The surface that the binder covers on its target, a DUF721 domain-containing protein from Edaphobacter, is mostly helical, with adjoining loops and a short strand. Nonpolar side chains run across it, with charged groups nearby. The binder is a 90-residue minibinder that lays its second and third helices against this surface.

Target sequence: MERMRDVVRMGLREGLKSFSPLDKIVMAWLAACGPILAGRGAVVGYDEGVVSVEVSEKAWLDEMRNMSSHLEMELGRIAGIKVTKLHFIVKR

Starting binder sequence: DEAKELQKEAKKELKKLLKKIKDNKDKPEGYKKQLIRALKRIKKKFRKAKKIKDYKKRVKIIRSLISLVRLFEILFDEALEEYEEEEEEQ

Here is the predicted structure of the unmutated complex.
């Protein structure tokens, strides 16, 4: 599992080089989160290392925040750009 | 012409993967929605790539987009195969 994800992650980084920073993060989100977490948030912004993520239900905020350090690292690795902070926004 | 052949391949691979995702009933709907969102952004990039006048640049970008679609298919299939492998180990 982890070895397969590493191969896919490196291939994604190469394939994403021609995309905008926001699009890089949008696509990297799927690989960083996996199938269970990916649907709980949507990448809506990127600015100078800060990724804005809209969380669909307030109940998932704490779990997403607990994962934030891991997600920051994985998003940066996969997208090939600076990621320093996830900013969570609750969808109204 | 190589560019035309690659464009047909890209269209075929993208259509195949979108159908596979939409027909799938095992994976969470939120995950499938986000994957379709990503593929639509790839589709948009593909449409822009078709307008690139430099032949070598156009071919290179189209090849990279085909590879990207295939990587997303592997990611999607891995989750499905992982689920099926778990059942077999029982």
């Amino acid at each position: 599992m982890e070895r397969m994800r590493d191969v896919v992650r490196m291939g994604l980084r190469e394939g994403l080089k021609s995309f905008s920073p926001l699009d890089k993060i949008v696509m990297a989100w799927l690989a960083a989160c996996g199938p269970i977490l990916a649907g709980r948030g949507a990448v809506v912004g990127y600015d100078e290392g800060v990724v804005s993520v809209e969380v669909s239900e307030k109940a998932w905020l704490d779990e997403m925040r607990n994962m934030s350090s891991h997600l920051e690292m994985e998003l940066g690795r996969i997208a090939g750009i600076k990621v320093t902070k996830l900013h969570f926004i609750v969808k109204r | 012409d190589e560019a035309k052949e690659l464009q047909k391949e890209a269209k075929k691979e993208l259509k195949k993967l979108l159908k596979k995702i939409k027909d799938n009933k095992d994976k969470p709907e939120g995950y499938k929605k986000q994957l379709i969102r990503a593929l639509k952004r790839i589709k948009k990039k593909f449409r822009k790539a078709k307008k690139i006048k430099d032949y070598k640049k156009r071919v290179k970008i189209i090849r990279s987009l085909i590879s990207l679609v295939r990587l997303f298919e592997i990611l999607f299939d891995e989750a499905l195969e992982e689920y099926e492998e778990e059942e077999e180990e029982q």

All structures and effects on binding here are computed, and none has been tested by experiment. Each variant changes the binder and is compared with the baseline, the best design so far.

## Arg41Lys, Glu78Gln and Glu82Asp

Together, Arg41Lys, Glu78Gln and Glu82Asp are predicted to be very harmful. In the baseline, Arg41 of helix 2 forms a salt bridge with the target's Asp23 and rests on Val26, while Glu78 and Glu82 of helix 3 lie by the target's N-terminus. The variant has no reliable bound structure, and no single change can be blamed.

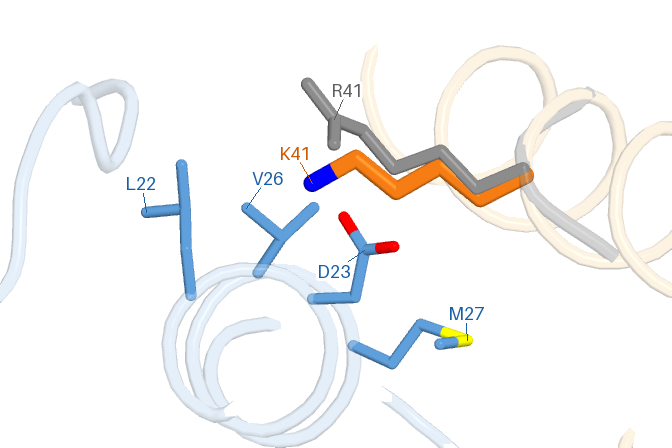
Arg41Lys, laid onto the baseline pose near target Asp23, Val26 and Met27, with the old side chain gray, the new one orange and target residues blue. Only one of the repeated predictions is pictured each time, with dashes for its possible hydrogen bonds; some don't hold up in repeat predictions, and the text doesn't count them.

## Glu82Met

Glu82Met alone is predicted to be harmless. Glutamate only grazes the target's Met1, whereas methionine settles on its Pro35. Elsewhere, one hydrogen bond to the target's backbone appears and another disappears, perhaps an even trade. The baseline stays.

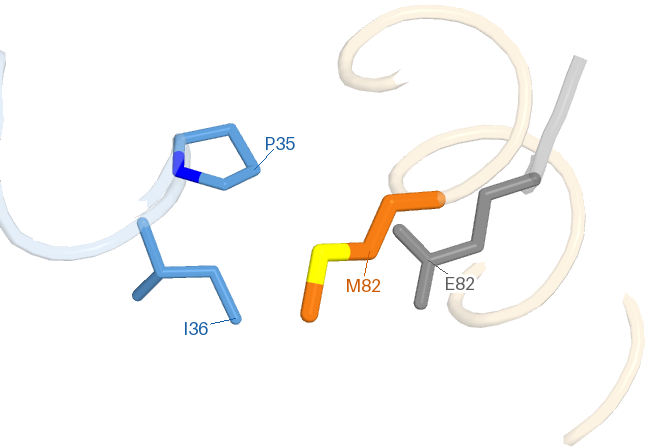
Glu82Met beside target Pro35 and Ile36, with the old binder laid onto the new pose.

## Arg41Ile

The Arg41Ile variant is predicted to bind better. Isoleucine gives up the salt bridge but still touches the target's Asp23 and Val26, and adds Phe19 and Met27. Covering this largely nonpolar patch seems to be worth more than the ion pair. This variant becomes the baseline.

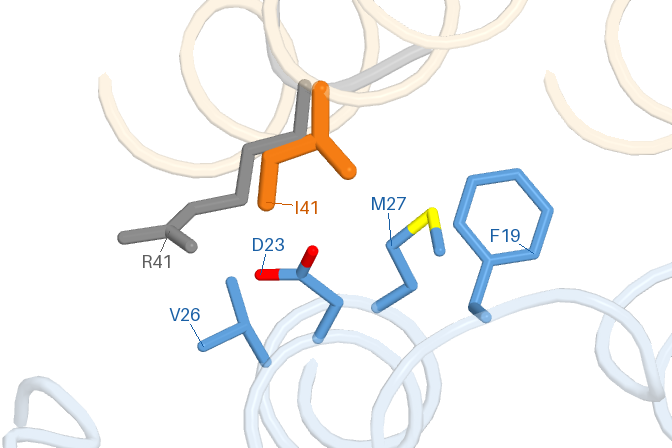
Arg41Ile with target Phe19, Asp23, Val26 and Met27.

## Gln34Arg

Gln34Arg is far inferior by the score. The binder's Gln34, in helix 2, lies against the target's Leu30 and Ala42 and hydrogen-bonds to the backbone of Gly41. The longer arginine may not fit in this setting, but the variant yields no trustworthy pose from which to judge.

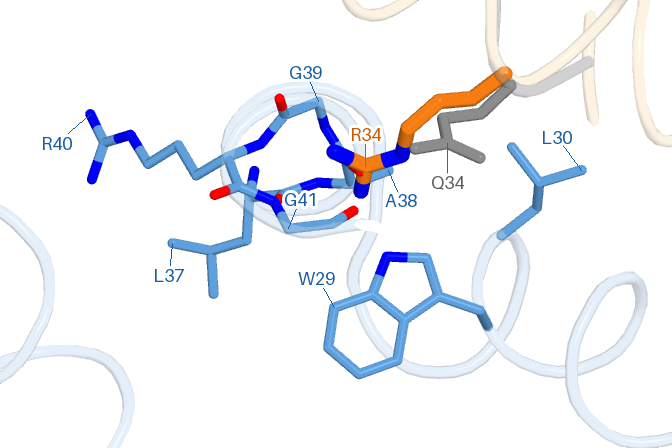
Gln34Arg, laid onto the baseline pose near target Trp29, Leu30 and Gly41.

## Phe72Leu

With Phe72Leu, the binder is predicted to bind worse. Phenylalanine reaches from helix 3 to the target's Leu12, Met27 and Leu30. Leucine loses the first and only brushes the other two, so being nonpolar is apparently not enough without the ring's reach.

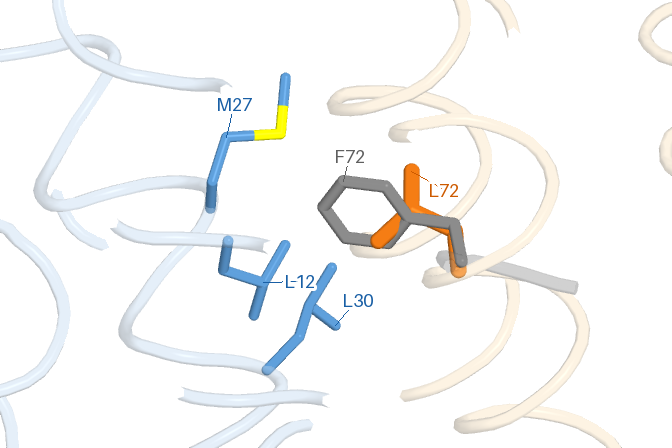
Phe72Leu with target Leu12, Met27 and Leu30.

## Ala38Phe

Ala38Phe is predicted to be severely harmful. Like the alanine in helix 2, the ring contacts only the target's Met27. Meanwhile, the binder's Tyr31 leaves target Leu30 and Pro35, Gln34 loses its hydrogen bond, and the preceding binder loop makes new contacts. The ring seems to shift this end of the interface without gaining a partner of its own.

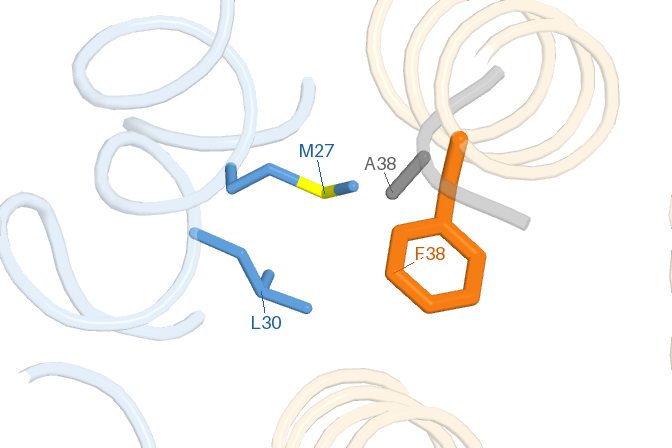
Ala38Phe with target Met27 and Leu30.

## Ile41Gln

The Ile41Gln variant is inferior by the score. Glutamine keeps contact with the target's Asp23 and Met27 but loses Phe19 and Val26. This supports the inference that the patch prefers a nonpolar partner, and isoleucine is retained.

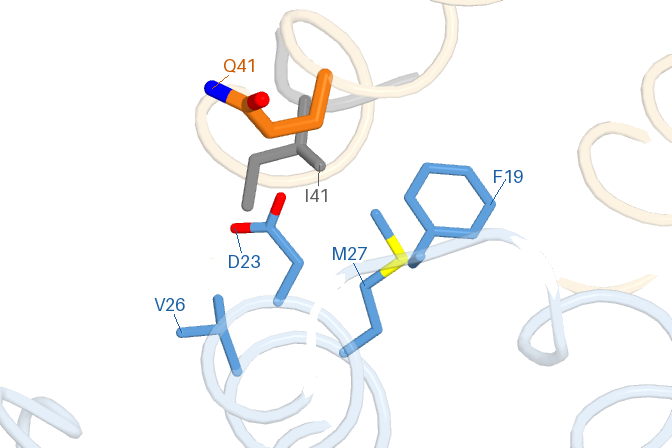
Ile41Gln with target Phe19, Asp23, Val26 and Met27.

## Leu71Ile, Tyr83Trp and Glu86Tyr

The combination of Leu71Ile, Tyr83Trp and Glu86Tyr, all in helix 3, is predicted to be helpful. Ile71 stays on the target's Gly11 and Leu12 but releases Val8. Trp83 keeps the contact with target Ile36, and Tyr86 packs against that residue, which glutamate scarcely reached. The binder's Glu78 also gains a salt bridge to target Arg9. Fuller cover of Ile36 may contribute, but the changes are not separated here. All three enter the baseline.

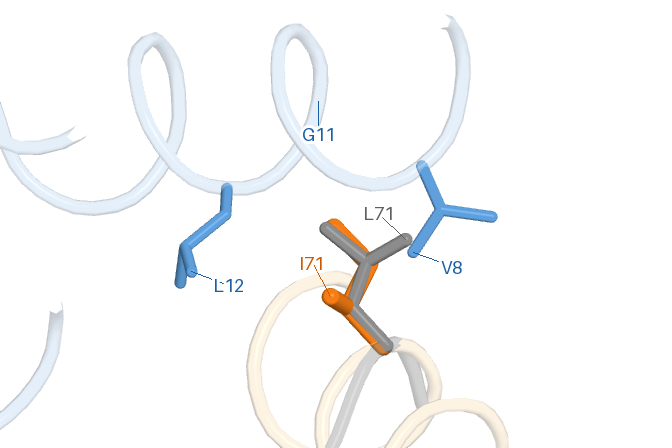
Leu71Ile with target Val8, Gly11 and Leu12.

## Ala79Glu

Ala79Glu is predicted to weaken binding. Alanine in helix 3 sits against the target's Pro35, whereas glutamate finds no lasting contact, and the binder's Glu82 also loses that proline. A larger, charged side chain probably suits this close nonpolar approach poorly.

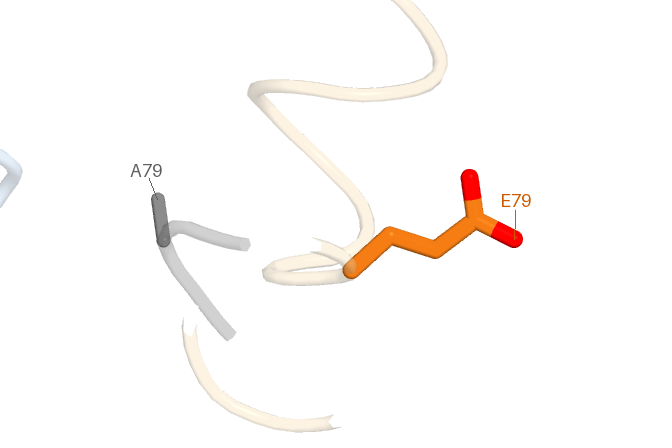
Ala79Glu, with the old binder laid onto the new pose and no target residue near enough to draw.

## Glu82Val

Glu82Val leaves predicted binding about the same. Valine keeps the contact that glutamate now makes with the target's Pro35 and adds Ile36, but the binder's Trp83 lets go of Ile36. As with methionine, a nonpolar residue brings no net gain, and glutamate stays.

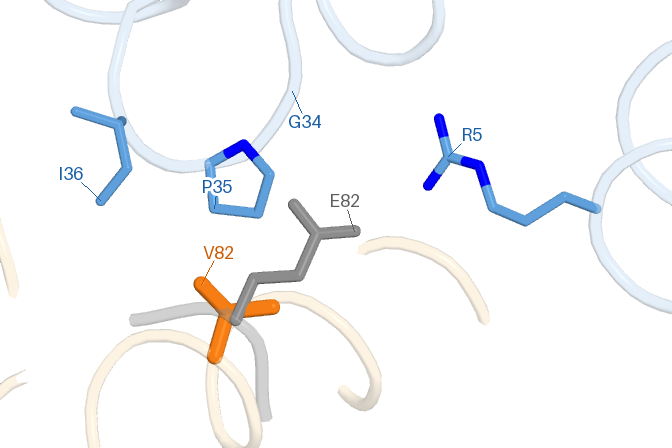
Glu82Val with target Arg5, Pro35 and Ile36.

## Leu75Gln

By the score, Leu75Gln is inferior. Glutamine in helix 3 keeps leucine's contacts with the target's Val8 and Ala31, adds Leu30, and hydrogen-bonds to the Ala31 backbone. That bond may not repay the cost of removing water from an amide among nonpolar neighbors.

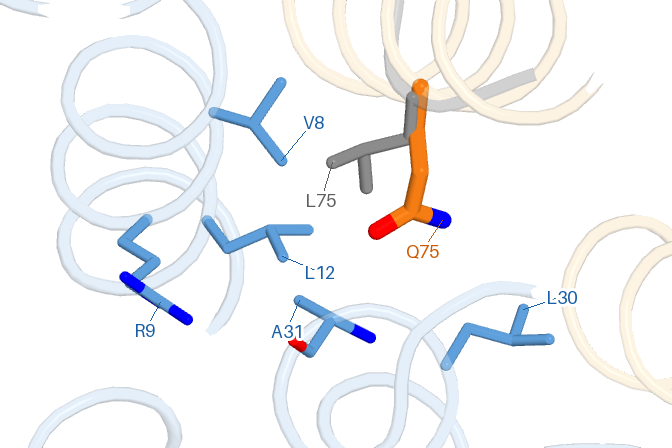
Leu75Gln with target Val8, Leu30 and Ala31.

## Phe72Tyr

Phe72Tyr is predicted to be neutral. The ring still spans the target's Leu12, Met27 and Leu30, and tyrosine adds a hydrogen bond to the Met27 backbone. The ring appears to be what counts, and the baseline keeps phenylalanine.

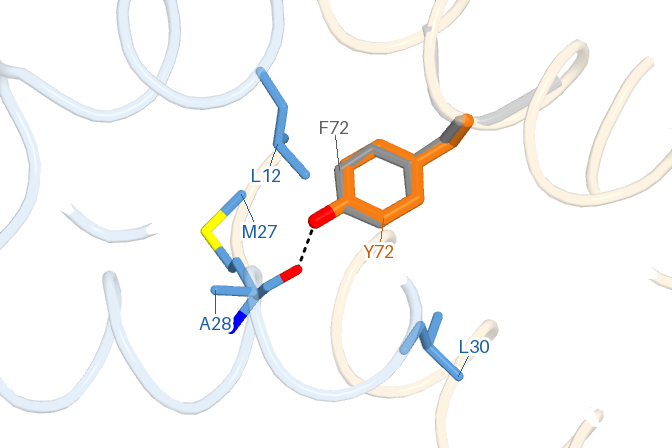
Phe72Tyr with target Leu12, Met27 and Leu30.

## Trp83Phe

The Trp83Phe variant is predicted to bind about as well as the baseline. Phenylalanine holds the target's Ile36 and adds Pro35, so a smaller ring seems sufficient. The binder's Glu78 loses its salt bridge without evident penalty. Tryptophan stays.

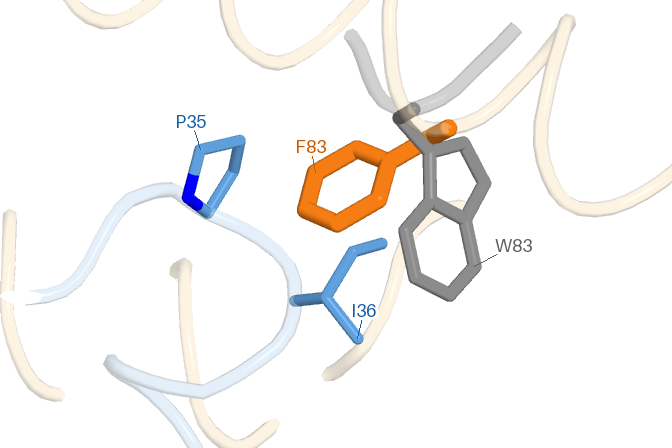
Trp83Phe with target Pro35 and Ile36.

## Tyr31Phe, Gln34Arg and Ser64Asp

Tyr31Phe, Gln34Arg and Ser64Asp together are predicted to be harmless. Phe31 in helix 2 keeps tyrosine's contacts and adds the target's Gly34. Arg34 now hydrogen-bonds to the target's backbone at Ala38, Gly39 and Gly41, while binder position 64 makes no steady contact in either form. Arginine is thus tolerated here despite its earlier result, though whether the companion changes or the newer baseline allow this is unclear. None is carried forward.

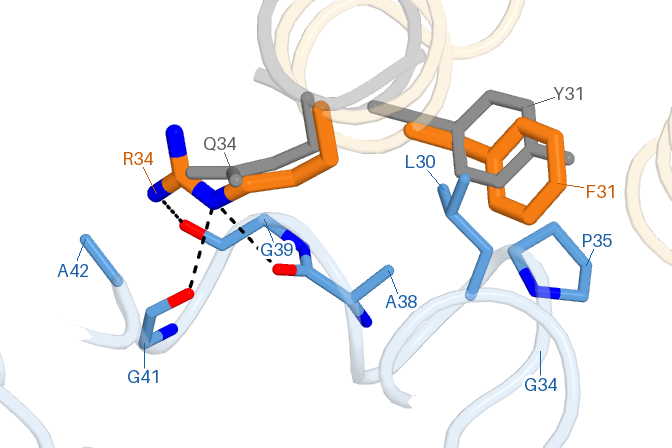
Gln34Arg and Tyr31Phe with target Leu30, Pro35, Ala38, Gly39 and Gly41.

## Trp83Tyr

Trp83Tyr is level with the baseline by the score and is not adopted. The restored tyrosine touches the target's Pro35 as well as Ile36. All three rings perform alike, suggesting that tryptophan was not the main source of the earlier combined gain.

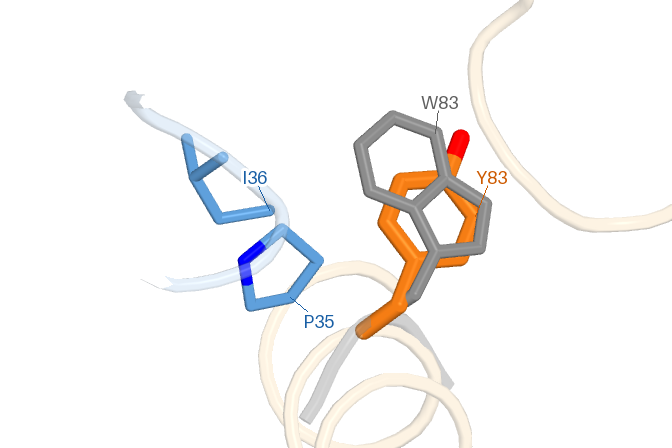
Trp83Tyr with target Pro35 and Ile36.

## Phe72Gln

Phe72Gln is predicted to be harmful. Glutamine retains only the target's Met27, leaving Leu12 and Leu30. Both nonaromatic replacements fall short of spanning this patch, which points again to the value of a broad ring.

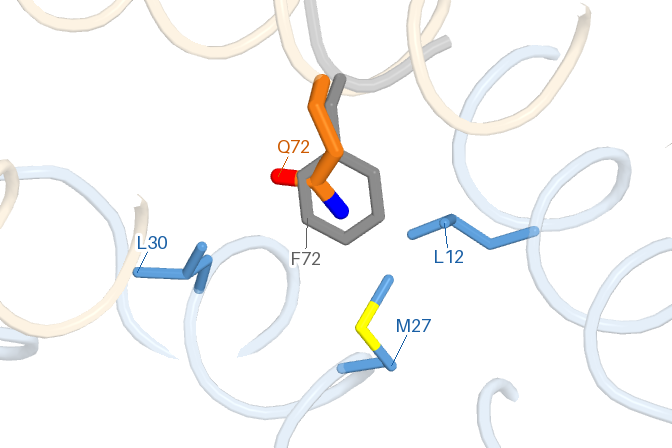
Phe72Gln with target Leu12, Met27 and Leu30.

## Ile71Met

Ile71Met makes little difference to predicted binding. Methionine keeps the target's Gly11 and Leu12 and regains Val8. The site seems to accept different nonpolar shapes, and isoleucine remains.

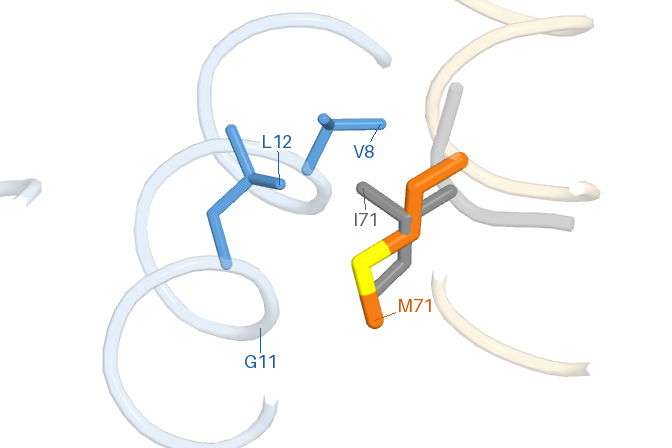
Ile71Met with target Val8, Gly11 and Leu12.

## Ala38Trp

With Ala38Trp, the binder is predicted to bind better. Alanine by now hardly reaches the target's Met27 and Leu30. Tryptophan packs against both and against Val26, and hydrogen-bonds to the Val26 backbone. The binder's Tyr31 and Gln34 leave target Leu30, but its Phe76 moves onto it. Unlike phenylalanine, the indole has an NH donor, which may anchor it in a productive position, although the two rings were tried on different baselines. The change is kept.

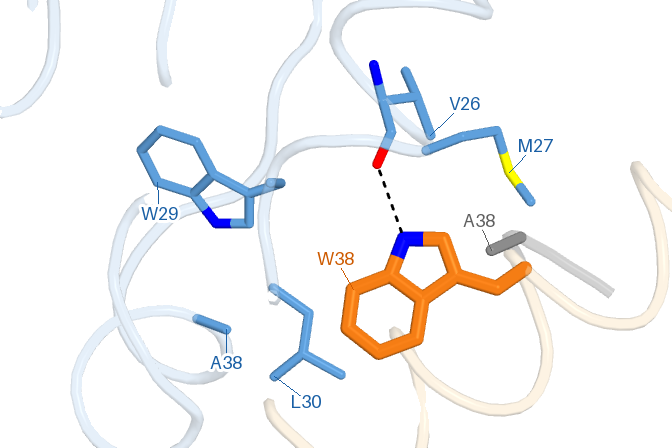
Ala38Trp with target Val26, Met27 and Leu30.

## Leu65Ser

The Leu65Ser variant is predicted to bind much worse. Leucine in helix 3 rests on the target's Phe19, while the small, polar serine has no stable partner. The binder's Ile41 picks up Phe19, but Trp38 and Leu75 each lose a contact. Leucine probably both covers the ring and helps seat the helices.

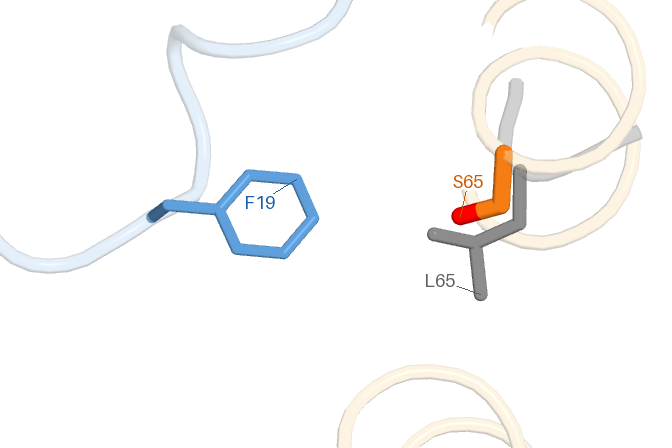
Leu65Ser with target Phe19.

## The resulting binder

The best design is the Ala38Trp variant, which also carries Arg41Ile, Leu71Ile, Tyr83Trp and Glu86Tyr. It is predicted to bind far better than the starting binder, with a confidently modeled interface.

Final binder sequence: DEAKELQKEAKKELKKLLKKIKDNKDKPEGYKKQLIRWLKIIKKKFRKAKKIKDYKKRVKIIRSLISLVRIFEILFDEALEEWEEYEEEQ

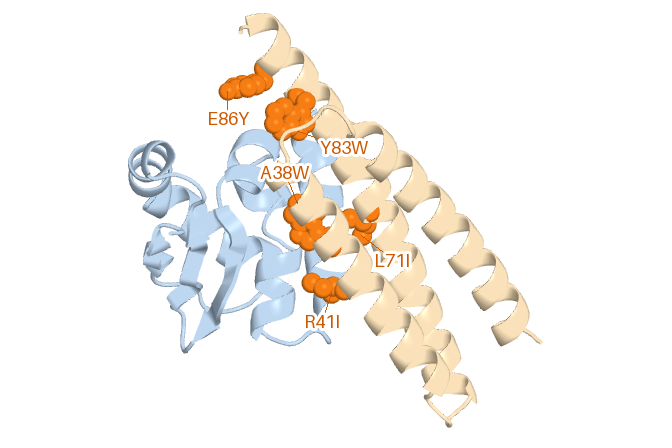
The final complex, with the target pale blue, the binder pale orange and the side chains that differ from the start as orange spheres.

## What the target asks of a binder

The predictions favor nonpolar cover of the target's Leu12, Phe19, Val26, Met27 and Leu30. In the binder, this means tryptophan at 38 with its backbone hydrogen bond, isoleucine at 41, leucine at 65, and phenylalanine or tyrosine at 72. Leu75 suits the target's Val8 and Ala31, and the small Ala79 suits its Pro35. Binder Gln34 is the safer partner for the target's backbone at Gly41, since arginine depends on context.

There is more latitude at binder positions 71, 82 and 83, which accept isoleucine or methionine, glutamate or a nonpolar residue, and any of three aromatic rings, respectively. Tyr86 covers target Ile36, though its benefit is never isolated.

The predictions argue against polar replacements at binder positions 41, 65, 75 and 79, losing the ring at 72, and assuming that any ring will serve at 38. An added hydrogen bond does not by itself improve predicted binding, and appears most useful when it accompanies good nonpolar packing.